The target was a class I SAM-dependent methyltransferase from Rhodobacterales. Its binding site was built mostly from helices and loops, with aromatic and aliphatic side chains lying among several arginines.

Target sequence: MREPQKFWNRLAPRYARMPVRDQDAYREKLRRTRMHLGPQASVLEAGCGTGSTALALADAAGHVLATDFSGKMIAIAEKKRREAGAANVEFRTAWWDELSGSYDAVLAMNVFHVLPHAEPAVGHLASLVKPGGVLVSSTTCVADNSVFARRLAPVFAAVGVFPQISIFSRAQYEAMLARAGLEIIDSWHPRRLAAWFDVARKPLPPGQPADQPAPDQPA

Starting minibinder, 69 residues: SDDDDEEKKLKKLAKKLRKLKKVFEKDDEDEDDDEEIDKLMAEIIKLMSDVLGEDIDEEEFINIVAFMP

The two are predicted to dock like this:
Amino acid sequence: MREPQKFWNRLAPRYARMPVRDQDAYREKLRRTRMHLGPQASVLEAGCGTGSTALALADAAGHVLATDFSGKMIAIAEKKRREAGAANVEFRTAWWDELSGSYDAVLAMNVFHVLPHAEPAVGHLASLVKPGGVLVSSTTCVADNSVFARRLAPVFAAVGVFPQISIFSRAQYEAMLARAGLEIIDSWHPRRLAAWFDVARKPLPPGQPADQPAPDQPA
Amino acid sequence: SDDDDEEKKLKKLAKKLRKLKKVFEKDDEDEDDDEEIDKLMAEIIKLMSDVLGEDIDEEEFINIVAFMP
Repeated sequence: MREPQKFWNRLAPRYARMPVRDQDAYREKLRRTRMHLGPQASVLEAGCGTGSTALALADAAGHVLATDFSGKMIAIAEKKRREAGAANVEFRTAWWDELSGSYDAVLAMNVFHVLPHAEPAVGHLASLVKPGGVLVSSTTCVADNSVFARRLAPVFAAVGVFPQISIFSRAQYEAMLARAGLEIIDSWHPRRLAAWFDVARKPLPPGQPADQPAPDQPA
Repeated sequence: SDDDDEEKKLKKLAKKLRKLKKVFEKDDEDEDDDEEIDKLMAEIIKLMSDVLGEDIDEEEFINIVAFMP
């Protein structure tokens, strides 16, 4: 399937260069993410692009490993890391299925909806979350967009051009998280076409005492 | 605005999408193609935003168009 790979490769650096249209929404996503971090937290970010999120969260974590499949993006991110003096952030070129380890927080910002098969990636990244830790994601669930379906979809269908990447509704994405053993504890959706921001927790095993400064609170 | 203006925008959108498709079908990558893709995507994003009545960005564009038939 050469055409879908060429399409994705041509667009991936542009997607990773995401101009932040809504700075208030971005700051709110960062604020909600920071609520689940701490000075000893180990953080993995899959699909970090040029590293803005990893660098913005550096002062809230013990260590951040941030990865992207694009070496060009990682080169930009590493330059920014050096200029910022962010000693606790490491950038690495890697694809999501090459990631390993165990983290207090795993971040997947604008990742799952651009993969050909989102659910294996959700499952794998969830497997890297420590018990009691979180998967934080920003995910577009475009199957719910009825205005696009009525006005624009006939034009795109007539041209017949774009490769398949994951199409799912909000309900389907929630089900993927549940099948991966995660429970959504915070959700935020700032506007109709925007990605859904989710914090999904991996529960502690039954019978394991919570080792926490504060009680586990429902959302 | 009126139906004729919207139909004109949709026809222009289809033309821009066909151009983008041709660039993606090339076997070789080169730097001129990257500039062409940037220009076409910006024009497509503007046309889609006009039709939707809502500004969309490059991330939203990729997520919308990649999911059709």

All structures and outcomes here were computed, not measured, so each verdict on binding is a prediction drawn from a modeled interface.

In the starting model, the binder's first helix lay against target V155, F156 and V159. Its second reached target R14, F148 and L152, and its third met target Y15, M18 and F162. Each variant was made from the best design so far, called the working design, and compared with it.

The first variant was D3E, in helix 1, where binder D3 had no lasting contact with the target. The predicted call was no difference. E3 made no steady contact either. Elsewhere, binder D38 gained a salt bridge to target R17 and binder F61 met target F162, with no net benefit. The starting sequence remained the working design.

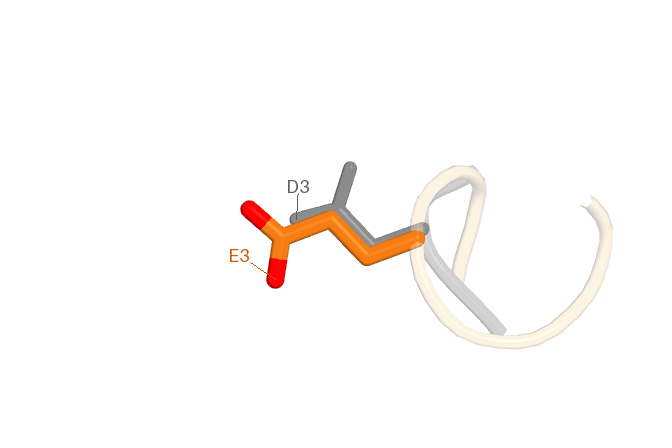
D3E is shown with the old binder overlaid on the new pose, the old side chain gray and the new one orange; target residues, blue in close-ups, are too distant to appear. Throughout, dashed lines are the polar contacts of just the one model drawn; the text goes by what most predictions agree on, which may be fewer bonds.

Next came R18E, at a helix 1 arginine that rested against target V159. In the prediction, it tended to leave binding alone. E18 still touched V159, suggesting that the contact needed only the aliphatic stem both side chains share. Binder D57 and E60 lost their salt bridges to target R21, while binder F24 and F67 gained nonpolar contacts. The mutation was not kept.

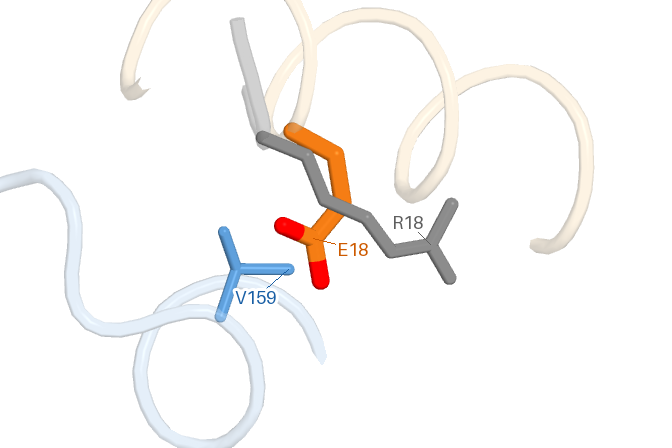
R18E is shown beside target V159.

The binder was then changed by F24Y/E58L. F24, in helix 1, had nestled among target F7, R10, L11 and F162, while E58, in helix 3, only grazed target R14. What followed for predicted binding was no net effect. Y24 kept F7 and R10 and made a backbone hydrogen bond with the latter, but lost L11 and F162. L58 picked up target Y15 and M18. Gains and losses may have canceled, and neither mutation was retained.

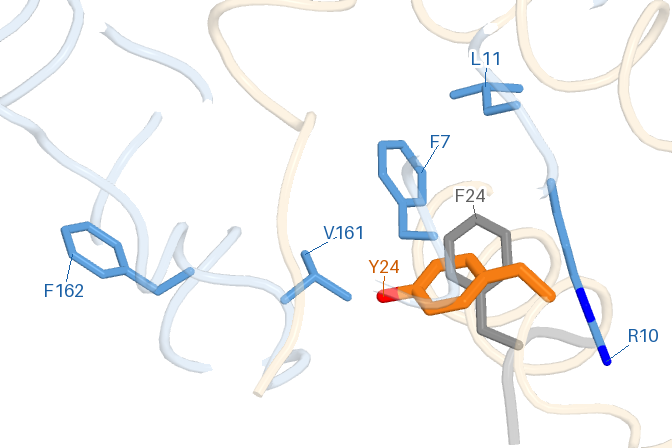
F24Y is shown with target F7, R10, L11, V161 and F162.

E59A/N63Y altered helix 3, where E59 leaned on target M18 and N63 lay at the edge of contact with target Y15, H113 and T140. The computed call was no difference. Y63 settled against target H113, T140 and V142, whereas A59 nearly let go of M18. The larger ring may only have repaid what the alanine gave up. The working design stayed as it was.

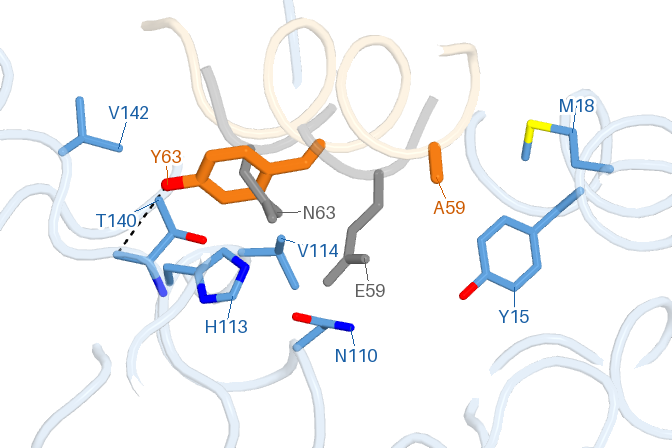
E59A/N63Y is shown with target residues including Y15, M18, H113, T140 and V142.

I62T replaced a helix 3 isoleucine that sat against target Y15. This tended to leave modeled binding where it was. T62 held the same contact, so a smaller, more polar branched residue appeared tolerable. Binder D34 and N63 also gained contacts with target R14 and N110, respectively, but the variant was set aside.

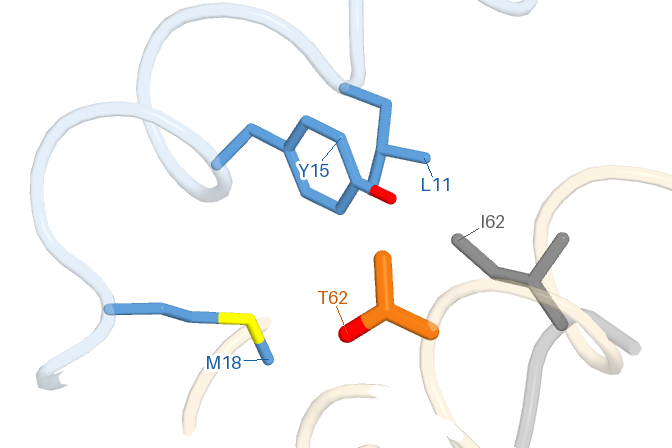
I62T is shown with target L11, Y15 and M18.

K21E reversed the charge of a helix 1 lysine that hydrogen-bonded to the backbone of target V159 and G160 and touched V161. No net effect on binding was predicted. E21 kept the V161 contact but lost the hydrogen bonds, which may have been worth little in competition with water. The lysine stayed.

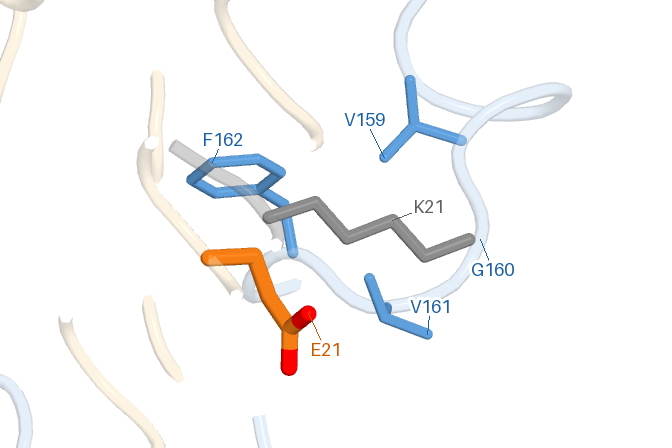
K21E is shown with target V159, G160, V161 and F162.

L17Y put an aromatic ring in helix 1, where the leucine fitted against target F156 and V159. The predicted call was worse. The variant could not be placed reliably on the target, so there were no new contacts to read. Plausibly, tyrosine was too bulky, or its hydroxyl too polar, for this hydrophobic spot. L17 was retained.

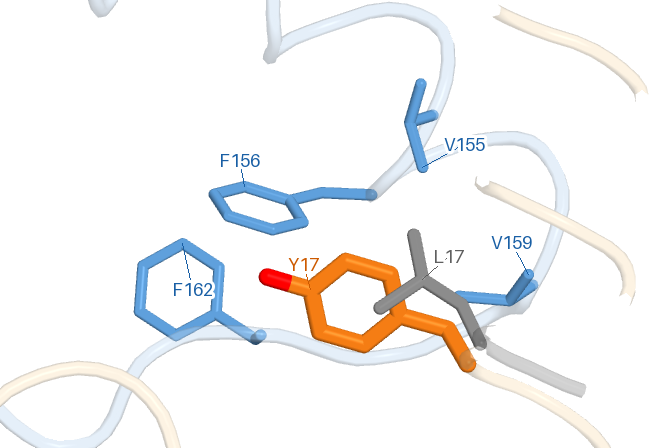
L17Y is shown with target V155, F156, V159 and F162.

E54L changed the loop after helix 2, where the glutamate paired with target R192 and touched L193. It tended to leave predicted binding unchanged. L54 kept L193 but gave up the salt bridge, and target R21 exchanged binder D57 and E60 for D55 as its partner. Nonpolar contact may have made up for the lost charge pair. The mutation was dropped.

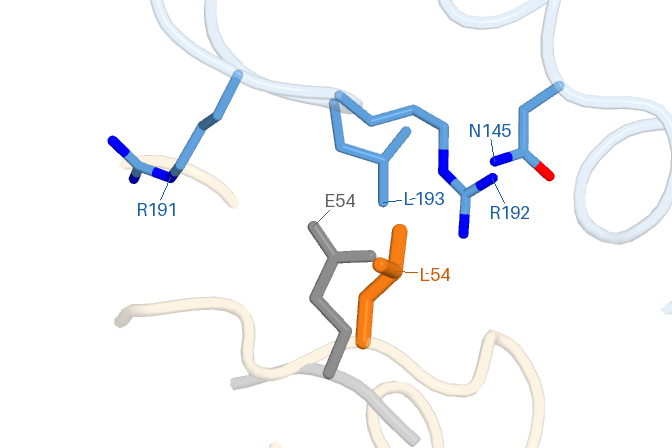
E54L is shown with target N145, R191, R192 and L193.

The binder's C-terminal tail was changed by M68H, at a methionine that had lain against target F156. What followed was enhancement of predicted binding. H68 occupied a different part of the site, touching target W8 and G47 and making a hydrogen bond to target D68 and a backbone hydrogen bond with target Y15. Binder L20 and F24 also gained contact with target V161. Histidine offers both a flat ring and hydrogen-bonding nitrogens, which probably suited this mixed aromatic and acidic pocket. The variant became the working design.

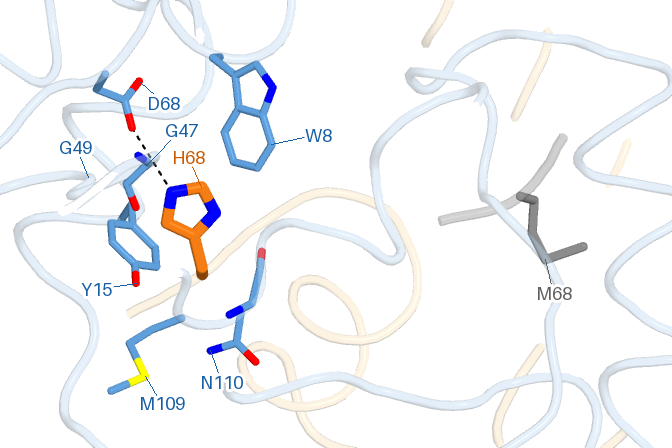
M68H is shown with the old binder overlaid on the new pose, near target W8, Y15, G47, G49 and D68.

E59Q/V65F was made on that background. Binder E59 touched target M18 and V20 and hydrogen-bonded to the backbone of target R21, while binder V65 met target F156 and F162. The computed call was better. F65 kept both partners and added target F148 and I165, whereas Q59 only brushed target Y15, M18 and P19. Binder L13 also reached target F156, and binder N63 hydrogen-bonded to target N110. Fuller packing of the phenylalanine cluster seemed the likeliest reason, although neither mutation was tested alone. Both were carried forward.

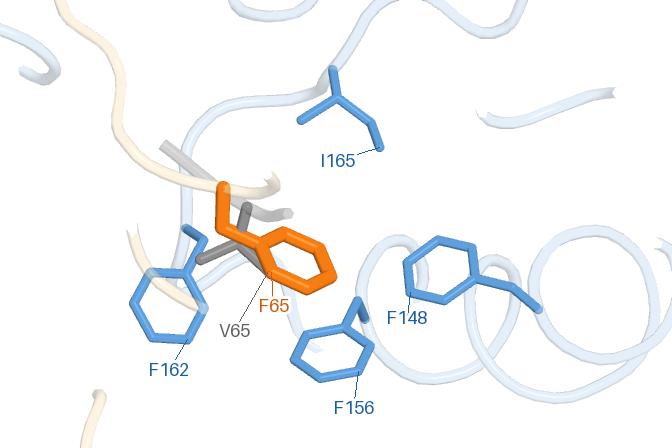
V65F is shown with target F148, F156, F162 and I165.

Next was V23D/D38V. Binder V23 made a backbone hydrogen bond with target R10, and D38, in helix 2, lay against target R14 and formed a salt bridge with it. The pair tended to worsen modeled binding. D23 held no stable contact, and V38 only skimmed target M18 and R21. Binder L13 lost target F156, and binder L20 lost target V161 and F162. Removing the salt bridge, unsettling helix 1, or both could have been responsible. The pair was discarded.

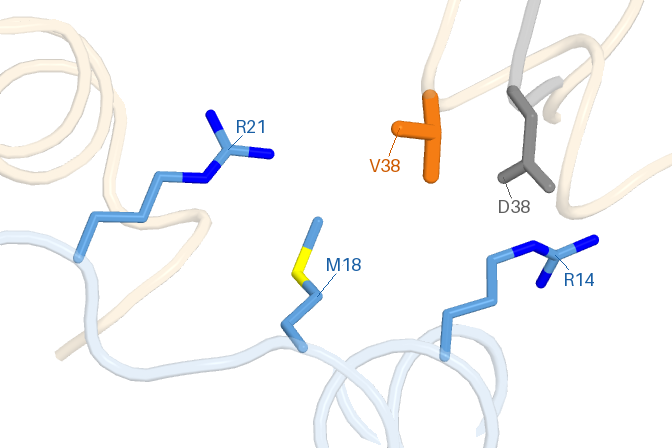
D38V is shown with target R14, M18 and R21.

The binder was next changed by I62F/F67G. I62 contacted target Y15 and M18, and F67, in the tail, contacted target W8 and V114. The predicted result was enhanced binding. F62 kept the isoleucine's partners, G67 hardly reached the target, and binder H68 gained packing against target Y15 and M73. Glycine may have given the histidine room or flexibility to settle, and the ring at position 62 may have fitted its neighbors better, but their shares could not be separated. Both entered the working design.

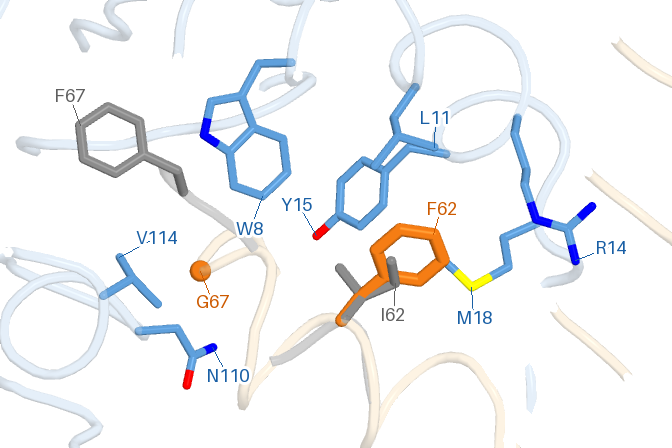
I62F/F67G is shown with the old binder overlaid on the new pose, near target W8, Y15, M18, N110 and V114.

D3E was tried again in this new context, with binder D3 still lacking a steady partner. The predicted call was no difference. E3 found no partner either, consistent with a position outside the interface, and it was not kept.

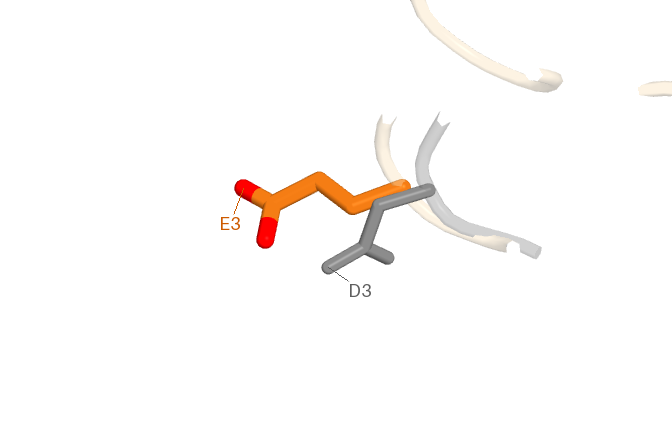
D3E is shown with no target residue near enough to be drawn.

I56L exchanged isomers at a binder loop position that rested on target L193. It tended to leave computed binding alone. L56 made only glancing contact with L193, suggesting that this packing contributed little. The isoleucine stayed.

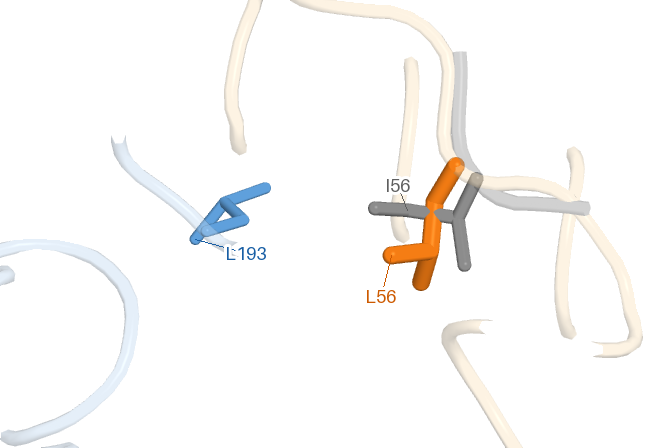
I56L is shown beside target L193.

The binder was changed by K8R/A66G. K8, in helix 1, had no persistent contact, while A66, in helix 3, touched target W8. No net effect followed for predicted binding. R8 remained unengaged, G66 only grazed target F7, W8 and V114, and binder L17 gained target V155. The alanine's methyl contact was apparently minor or compensated. Neither mutation was adopted.

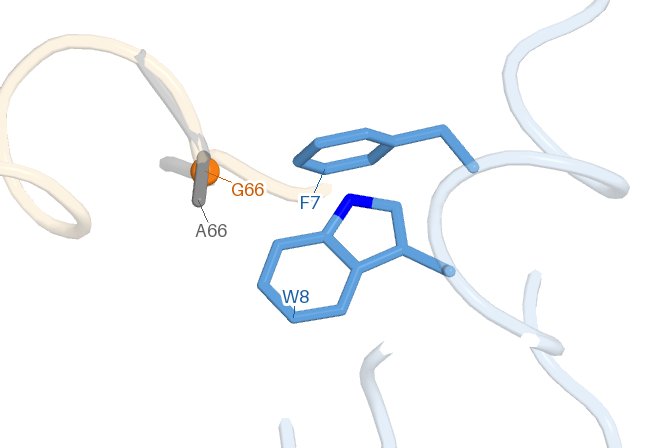
A66G is shown with target F7 and W8.

The best design overall carried E59Q/I62F/V65F/F67G/M68H. It was predicted to bind far better than the start, and its interface was modeled with confidence.

Final sequence: SDDDDEEKKLKKLAKKLRKLKKVFEKDDEDEDDDEEIDKLMAEIIKLMSDVLGEDIDEQEFFNIFAGHP

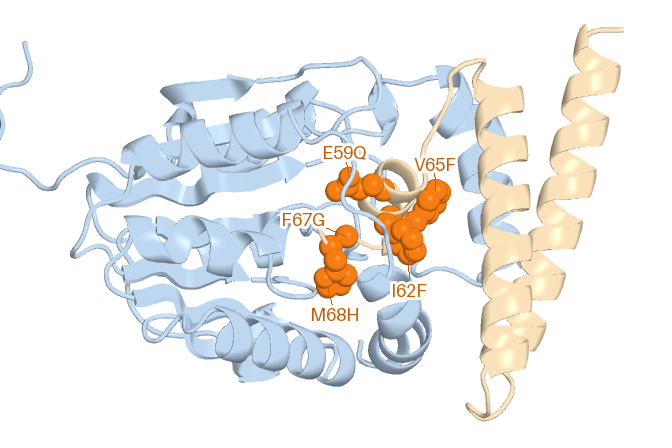
The final complex is shown with the target pale blue, the binder pale orange and the side chains that differ from the start as orange spheres.

The predictions favored a broad hydrophobic face against target F148, L152, V155, F156, V159, V161 and F162. Binder L10, L13, L17, L20, M48, L52, F61 and F65 supplied much of it, with leucine preferred to tyrosine at 17 and phenylalanine at 65 favored alongside Q59. In the tail, the clearest preference was for histidine at 68, lying between target W8 and Y15 and hydrogen-bonding to target D68. Glycine at 67 was favored together with phenylalanine at 62, which faced target Y15 and M18.

Around this core, acidic binder residues met target arginines: E6 and E7 at R151, D38 and E58 at R14, E54 at R192, and E60 at R191. Not every charge mattered, since binder positions 18, 21 and 54 tolerated its reversal or removal. The predictions argued against a bulky polar ring at 17, and against introducing aspartate at 23 while removing it at 38. Extra contacts alone often brought no predicted gain, and the changes that did lay in helix 3 and the tail.